# Side-chain swaps in a nanobody against an EthD domain-containing protein

Target, an EthD domain-containing protein from Rhizorhabdus: MAYKMVTLLRKRDDLSLEQFRRDYEGRHALLGRRVLQGRAIRYERRYIEPFAPDATGSADHHVLLEVWYADKAACEGAMAWLTSDAVAQEIAEDEELIFDRSATRFYVVADEIETPGIADPA

Starting nanobody, numbered sequentially along its chain: QVQLVESGGGLVQAGDSLRLSCAASGRTDFASRIGWFRQALGKEREFVAVINIFGGNTYYTDSVKGRFTISRDNAKNTVYLQMNSLKPEDTAVYYCARLDDINPKLRRKPDAYDYWGQGTQVTVSS

Predicted starting complex, target first:
Amino acid sequence: MAYKMVTLLRKRDDLSLEQFRRDYEGRHALLGRRVLQGRAIRYERRYIEPFAPDATGSADHHVLLEVWYADKAACEGAMAWLTSDAVAQEIAEDEELIFDRSATRFYVVADEIETPGIADPA
Amino acid sequence: QVQLVESGGGLVQAGDSLRLSCAASGRTDFASRIGWFRQALGKEREFVAVINIFGGNTYYTDSVKGRFTISRDNAKNTVYLQMNSLKPEDTAVYYCARLDDINPKLRRKPDAYDYWGQGTQVTVSS
């Protein structure tokens, strides 16, 4: 059974969405692929927007990042690697270029429950 | 909110061992790490050791390598500092602190840590 991490990411205020997407997919995701290669089994970025505008306009996240691992041990090994001196500085400094890192939120998917047949005619 | 509470300090003789505990509250994240700093009378806080909460990597200042071990209890939100072969120069107030940033340039810098405990005194007599 796959072990999945979900991360909510907010772009820096001084980047447009177009600049952010270009920098993420053209540079940061290449770094992500390199450091996760052989450690994760899926690596996906979902660009999200508010369903309805929030009157406050604050605290929006722009990407739901999903990374799947073969199991919990694989995830823990990847975390040890990503926080090691071999790669952690490069990752952290590249994140500073595109993310408001104060807004980053990390989750483990504790359970996934399917509803079979929900698309079937009533 | 993050709260950190140290315990386990005391008066011991040179060569003795002591184990400090840092009980943490609040949610830990991928980037979270808990460190120990110490401050001797009249001196600035200095880095002692740090552990990444996820991944478990540990780092030490040179003067404590081989004598001190930082560890975490997986079932509890508690970080330990096992101090063996204590010396009079280890006398200080020991603080635990939390940093939510994986950048290795920051792990030894007290100013980078956002949350601090109140400290526990360790006194090593000769």

All structures here are computed, and every effect on binding reflects a calculated interface score rather than an experiment.

## The three loops

Step 1 applies p.Asp101Glu + p.Ile102Arg to CDR3. Asp101 forms a salt bridge with target Arg101 and lies near target Glu96, while Ile102 rests against target Thr83, Ala88 and Ile91. Predicted binding weakens sharply, and no reliable pose emerges. Arginine probably suits this largely nonpolar patch poorly, though either swap could be responsible.

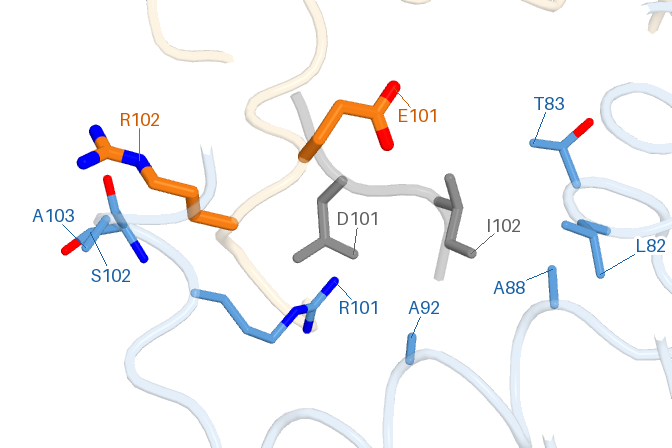
p.Asp101Glu + p.Ile102Arg overlaid on the earlier pose near target Thr83, Ala88 and Arg101, with old side chains gray, new ones orange and target residues blue. Only one of the repeated predictions is pictured each time, with dashes for its possible hydrogen bonds; the discussion ignores those that don't recur across predictions.

Step 2 tries p.Ala31Ile + p.Gly55Val. Ala31 in CDR1 has no consistent contact, and Gly55 in CDR2 grazes target Met79 and Ala80. The variant is far inferior by the score, and its placement is uncertain. Branched valine may crowd the helix beside it.

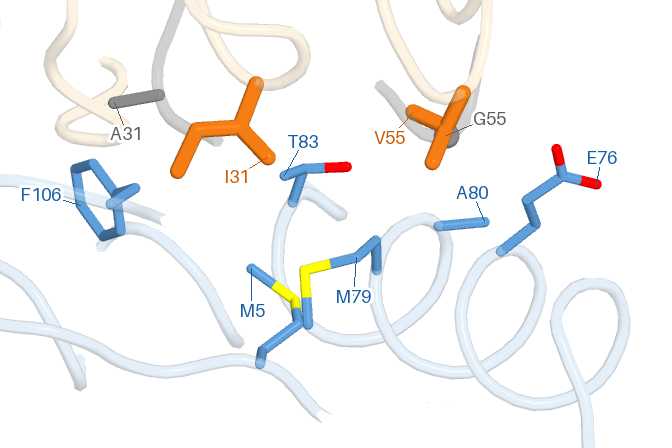
p.Ala31Ile + p.Gly55Val near target Met79, Ala80 and Phe106.

Step 3, p.Phe30Arg + p.Asp101Trp, replaces a CDR1 ring nestled against target Met79, Leu82, Thr83 and Phe106, along with the acid paired with target Arg101. The modelled interaction gets much weaker, with no dependable pose. Losing hydrophobic packing and a salt bridge together plausibly explains this.

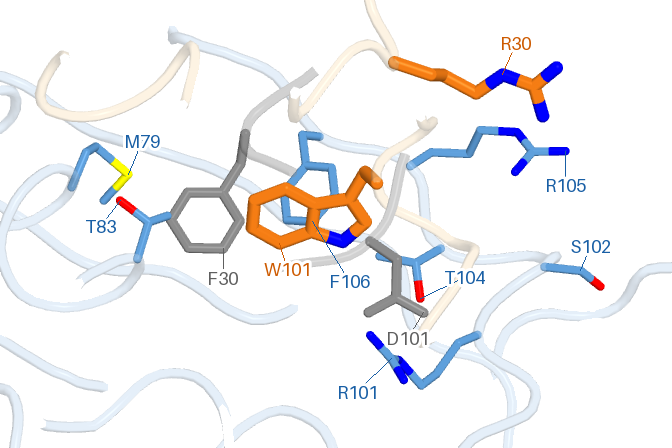
p.Phe30Arg + p.Asp101Trp overlaid on the earlier pose near target Met79, Arg101 and Phe106.

Step 4 makes p.Lys105Asp + p.Arg107Trp in CDR3. Lys105 touches target Gln89 and pairs with Glu93, while Arg107 pairs with target Asp85. This is predicted to weaken binding greatly, leaving the pose unresolved. Neither replacement can form those salt bridges, and aspartate may repel Glu93.

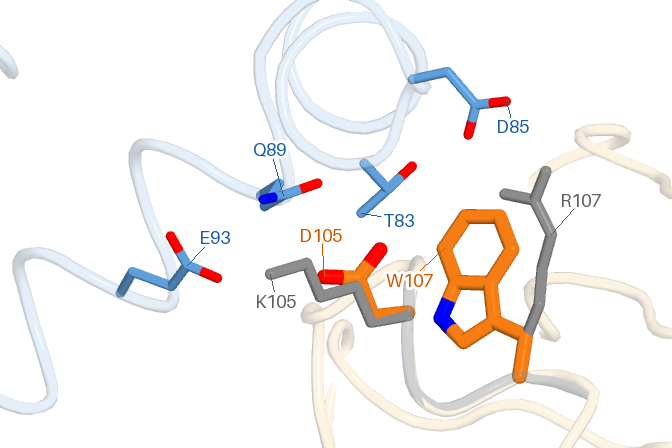
p.Lys105Asp + p.Arg107Trp overlaid on the earlier pose near target Asp85, Gln89 and Glu93.

Step 5, p.Phe30Leu + p.Phe54Asn, removes two aromatic rings that both contact target Met79. By the score it is far inferior, and the model finds no convincing arrangement. The smaller side chains probably cover this nonpolar surface less well.

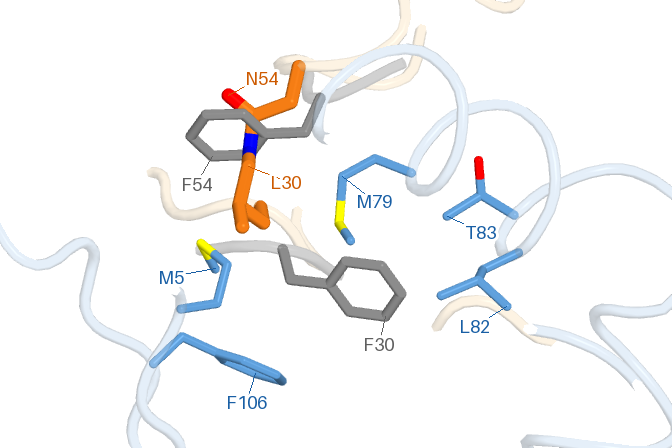
p.Phe30Leu + p.Phe54Asn overlaid on the earlier pose near target Met79, Leu82 and Phe106.

## CDR1 and CDR3

Step 6 introduces p.Asp29Asn + p.Arg108Glu. Asp29 leans on target Phe106, and Arg108 has no lasting contact. The modelled interaction gets stronger, so this becomes the baseline, the design that subsequent swaps build on. Asn29 keeps the Phe106 contact, Glu108 stays free, and binder Asp101 no longer sits close to target Glu96. Reduced repulsion may help, as may a neutral amide beside the ring.

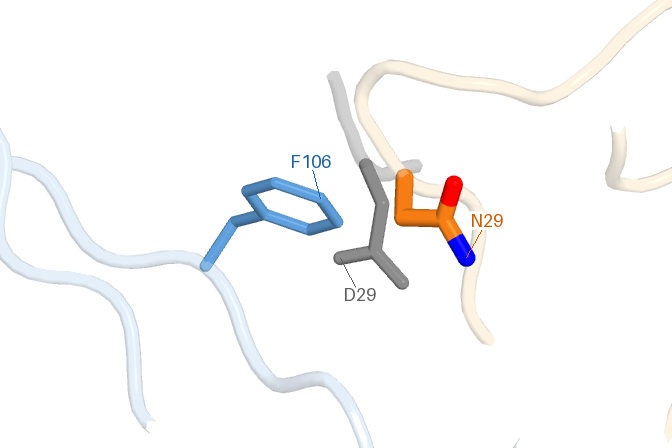
p.Asp29Asn beside target Phe106.

Step 7 tests p.Asn103His + p.Lys105Val. Asn103 lies against target Gln89 and Ala92, and Lys105 bridges to target Glu93. Predicted binding becomes much weaker. His103 keeps the packing and hydrogen-bonds to Glu93, and binder Asn57 and Pro104 gain contacts, but Val105 loses touch with the target. The additions apparently cannot replace the salt bridge.

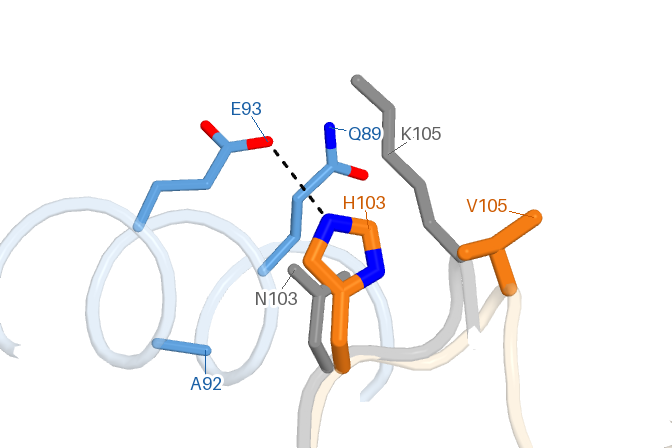
p.Asn103His + p.Lys105Val near target Gln89, Ala92 and Glu93.

Step 8, p.Ile102Thr + p.Arg107Pro, alters the residue covering target Ala88 and Ile91 and the partner of target Asp85. The result is far inferior by the score and lacks a trustworthy pose. Threonine offers less nonpolar surface, while proline removes the charge and may distort the loop.

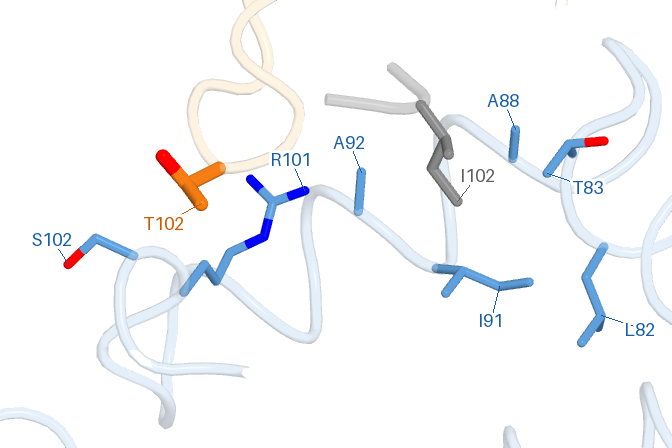
p.Ile102Thr overlaid on the earlier pose near target Thr83, Ala88 and Ile91.

Step 9 makes p.Thr28Ile + p.Ala31Arg at CDR1 positions without persistent contacts. The pair is predicted to strengthen binding and joins the baseline. Ile28 remains unengaged, but Arg31 reaches target Phe106 and hydrogen-bonds to the backbone of target Arg101. That reach probably outweighs bringing two positive charges together, although neither swap is tested alone.

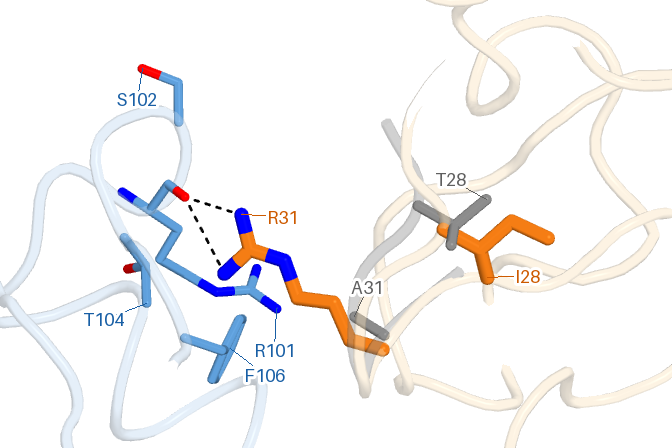
p.Thr28Ile + p.Ala31Arg near target Arg101, Thr104 and Phe106.

## Around target Thr83

Step 10 combines p.Phe30Ser + p.Arg33Lys. Phe30 covers the patch around target Met79, and Arg33 hydrogen-bonds to the backbone of target Thr83. The modelled interaction gets weaker. Ser30 merely brushes the patch, and Lys33 makes no steady contact. Binder Asn57 gains a hydrogen bond to Thr83, while binder Asn103 loses one to target Glu93. The missing ring is a likely cost.

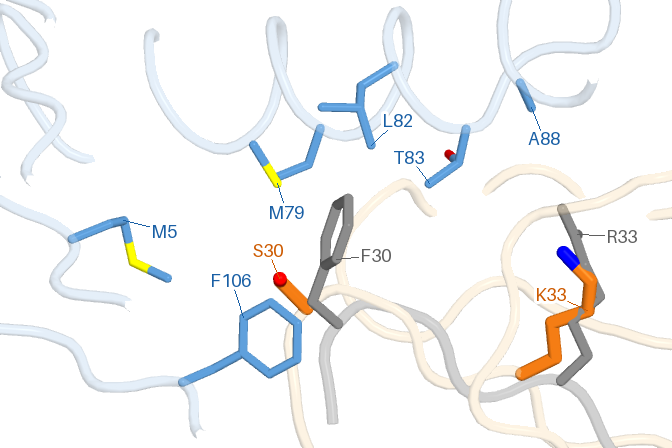
p.Phe30Ser + p.Arg33Lys near target Met79, Thr83 and Phe106.

Step 11, p.Ser32Thr + p.Arg33Lys, changes a serine with no regular contact and the same arginine bonded to target Thr83. It is superior by the score, and both swaps enter the baseline. Neither new residue holds the target. Binder Asn57 gains a hydrogen bond to Thr83, while Asn52 loses its bond to that residue's backbone. These contacts do not clearly explain the gain, but the tolerance of Lys33 points to Ser30 as the problem in step 10.

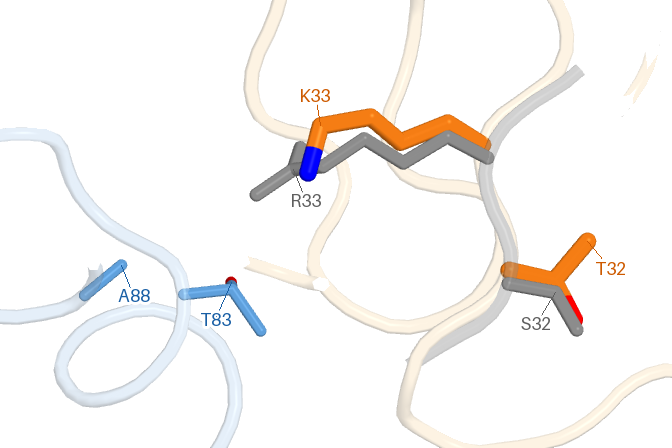
p.Ser32Thr + p.Arg33Lys near target Thr83 and Ala88.

Step 12 applies p.Asn57Met + p.Arg107Leu, replacing the polar partners of target Thr83 and Asp85. Binding is predicted to weaken severely, and no credible pose is found. Hydrophobic side chains presumably cannot stand in for the hydrogen bond and salt bridge.

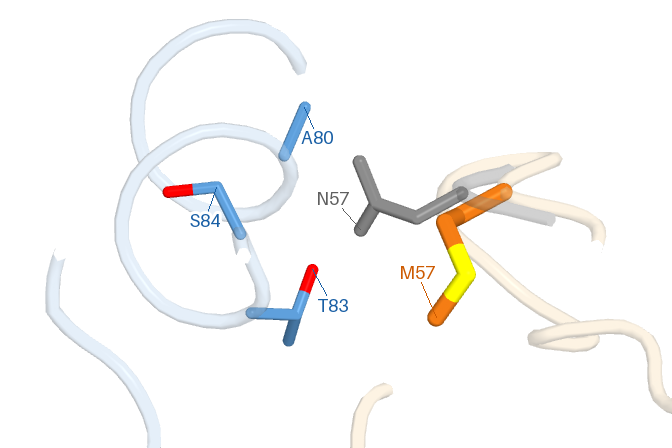
p.Asn57Met near target Ala80, Thr83 and Ser84.

## The hydrophobic patch and neighbouring helix

Step 13 tries p.Phe30Trp + p.Asn103Lys, at residues packed against the target's Met79 patch and its Gln89 and Ala92, respectively. The score rates this far inferior. Trp30 misses Leu82, and Lys103 pairs with target Glu96 but approaches target Arg101. Binder Tyr59 gains a contact, yet Arg31 loses its hold on target Arg101 and Thr104, and binder Asp101 nears Glu96 again. The larger ring may fit poorly, and like charges may add strain.

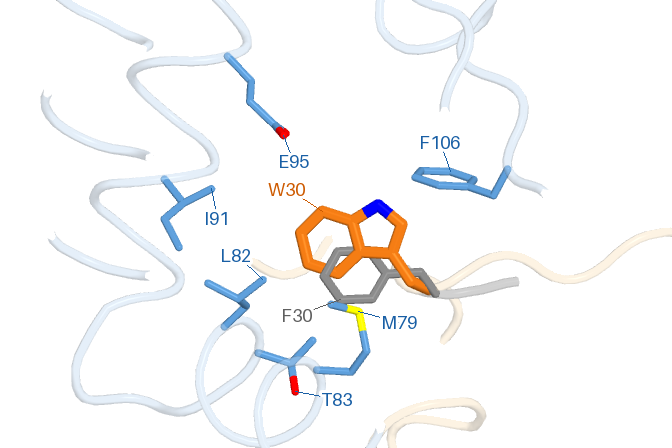
p.Phe30Trp near target Met79, Leu82 and Phe106.

Step 14, p.Phe30Ser + p.Ile102Gln, puts polar residues at the hydrophobic positions flanking target Thr83. The modelled interaction gets far weaker. Ser30 retains only Phe106. Gln102 touches target Ala88 and Ala92 and hydrogen-bonds to target Glu95 and Arg101, while binder Arg31 loses its Glu95 salt bridge and Thr104 contact. New hydrogen bonds seem a poor exchange for nonpolar packing.

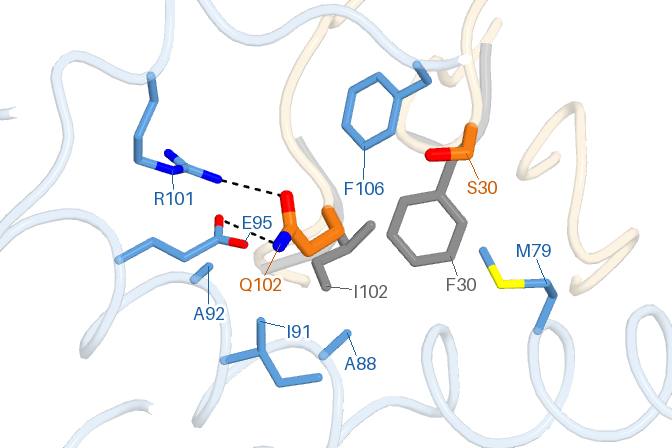
p.Phe30Ser + p.Ile102Gln near target Ala88, Glu95, Arg101 and Phe106.

Step 15 makes p.Phe30Arg + p.Pro104Gln, changing the ring on the Met79 patch and a proline resting on target Ala88 and Gln89. Predicted binding drops steeply, with no settled pose. A charge in the patch is probably costly, and losing proline may loosen CDR3.

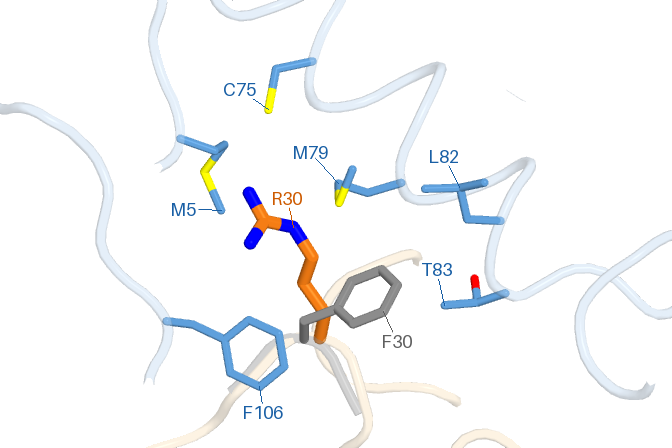
p.Phe30Arg overlaid on the earlier pose near target Met79, Leu82 and Phe106.

## The CDR2 edge

Step 16 tests p.Gly55Glu + p.Asn57Gly. Gly55 skims target Met79, Ala80 and Thr83, and Asn57 hydrogen-bonds to Thr83. The variant is inferior by the score. Glu55 takes over bonding to Thr83, Gly57 disengages, and binder Arg31 slips off target Thr104. The substitute bond may not repay the loss of glycine's small size and backbone freedom at position 55.

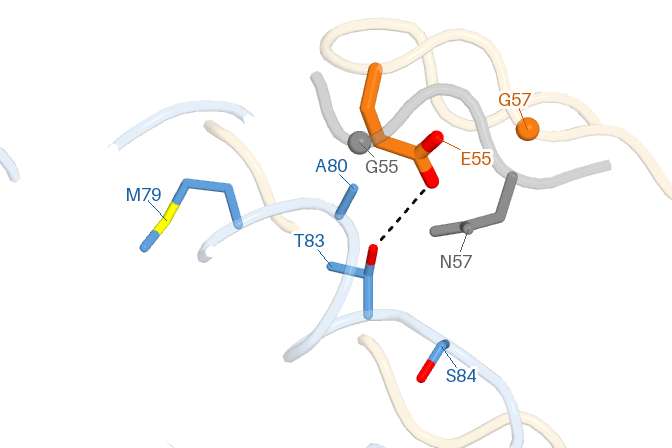
p.Gly55Glu + p.Asn57Gly near target Met79, Ala80 and Thr83.

Step 17, p.Gly55Leu + p.Asn57Tyr, enlarges the same two residues facing target Thr83. This is predicted to weaken binding substantially. Leu55 meets target Met79 and Thr83, and Tyr57 meets Ala80, but the Asn57 hydrogen bond and Arg31's Thr104 contact disappear. Extra bulk may displace the nanobody.

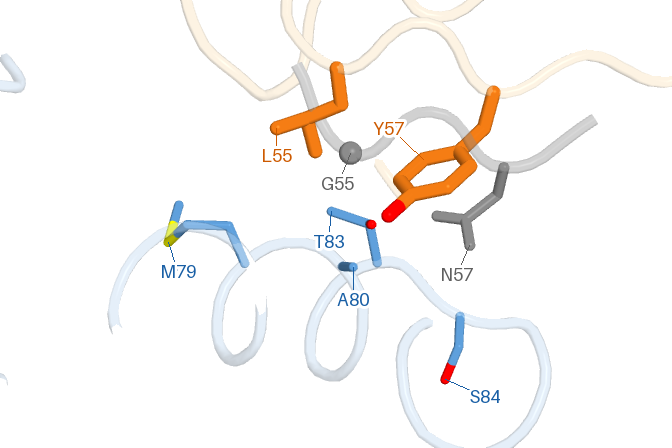
p.Gly55Leu + p.Asn57Tyr near target Met79, Ala80 and Thr83.

Step 18 introduces p.Asn52Ser + p.Gly55His, where both original residues touch target Thr83 only lightly. The modelled interaction gets weaker. Ser52 makes no stable contact, while His55 packs along the helix and hydrogen-bonds to Thr83 and the Met79 backbone. However, binder Asn57 loses its hydrogen bond, and Arg31 loses its hold on target Arg101 and Thr104. Local gains apparently disturb contacts elsewhere.

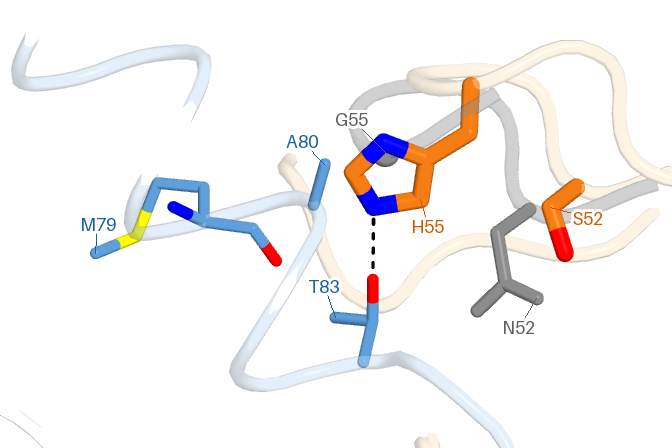
p.Asn52Ser + p.Gly55His near target Met79, Ala80 and Thr83.

## What the target wants

The best design comes from step 11 and carries p.Thr28Ile + p.Asp29Asn + p.Ala31Arg + p.Ser32Thr + p.Arg33Lys + p.Arg108Glu. It is far superior to the start by the score, and its predicted interface is moderately confident.

Final sequence: QVQLVESGGGLVQAGDSLRLSCAASGRINFRTKIGWFRQALGKEREFVAVINIFGGNTYYTDSVKGRFTISRDNAKNTVYLQMNSLKPEDTAVYYCARLDDINPKLREKPDAYDYWGQGTQVTVSS

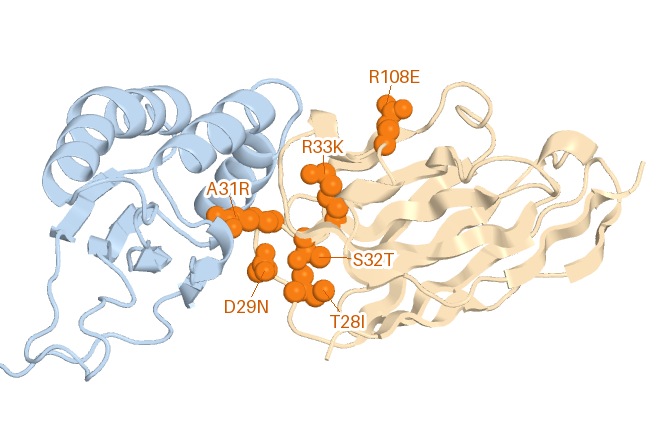
The final complex, with the target pale blue, the binder pale orange and the side chains that differ from the start as orange spheres.

Because swaps come in pairs, individual preferences remain inferences. The predictions favor a hydrophobic centre, with binder Phe30 on target Met79, Leu82, Thr83 and Phe106, and binder Ile102 on target Thr83, Ala88 and Ile91. Binder Asn29, Asn103 and Pro104 extend the packing.

Around that centre, they favor complementary charges: binder Asp101 with target Arg101, Lys105 with target Glu93, and Arg107 with target Asp85. Binder Arg31 adds a long, positive side chain that reaches target Glu95, Thr104, Phe106 and the Arg101 backbone. In CDR2, they favor a small Gly55 and an Asn57 that hydrogen-bonds to target Thr83.

The predictions argue against resizing Phe30, putting polar residues at binder positions 30 or 102, removing the salt bridges, or adding bulk at position 55, even when the replacement makes new contacts of its own.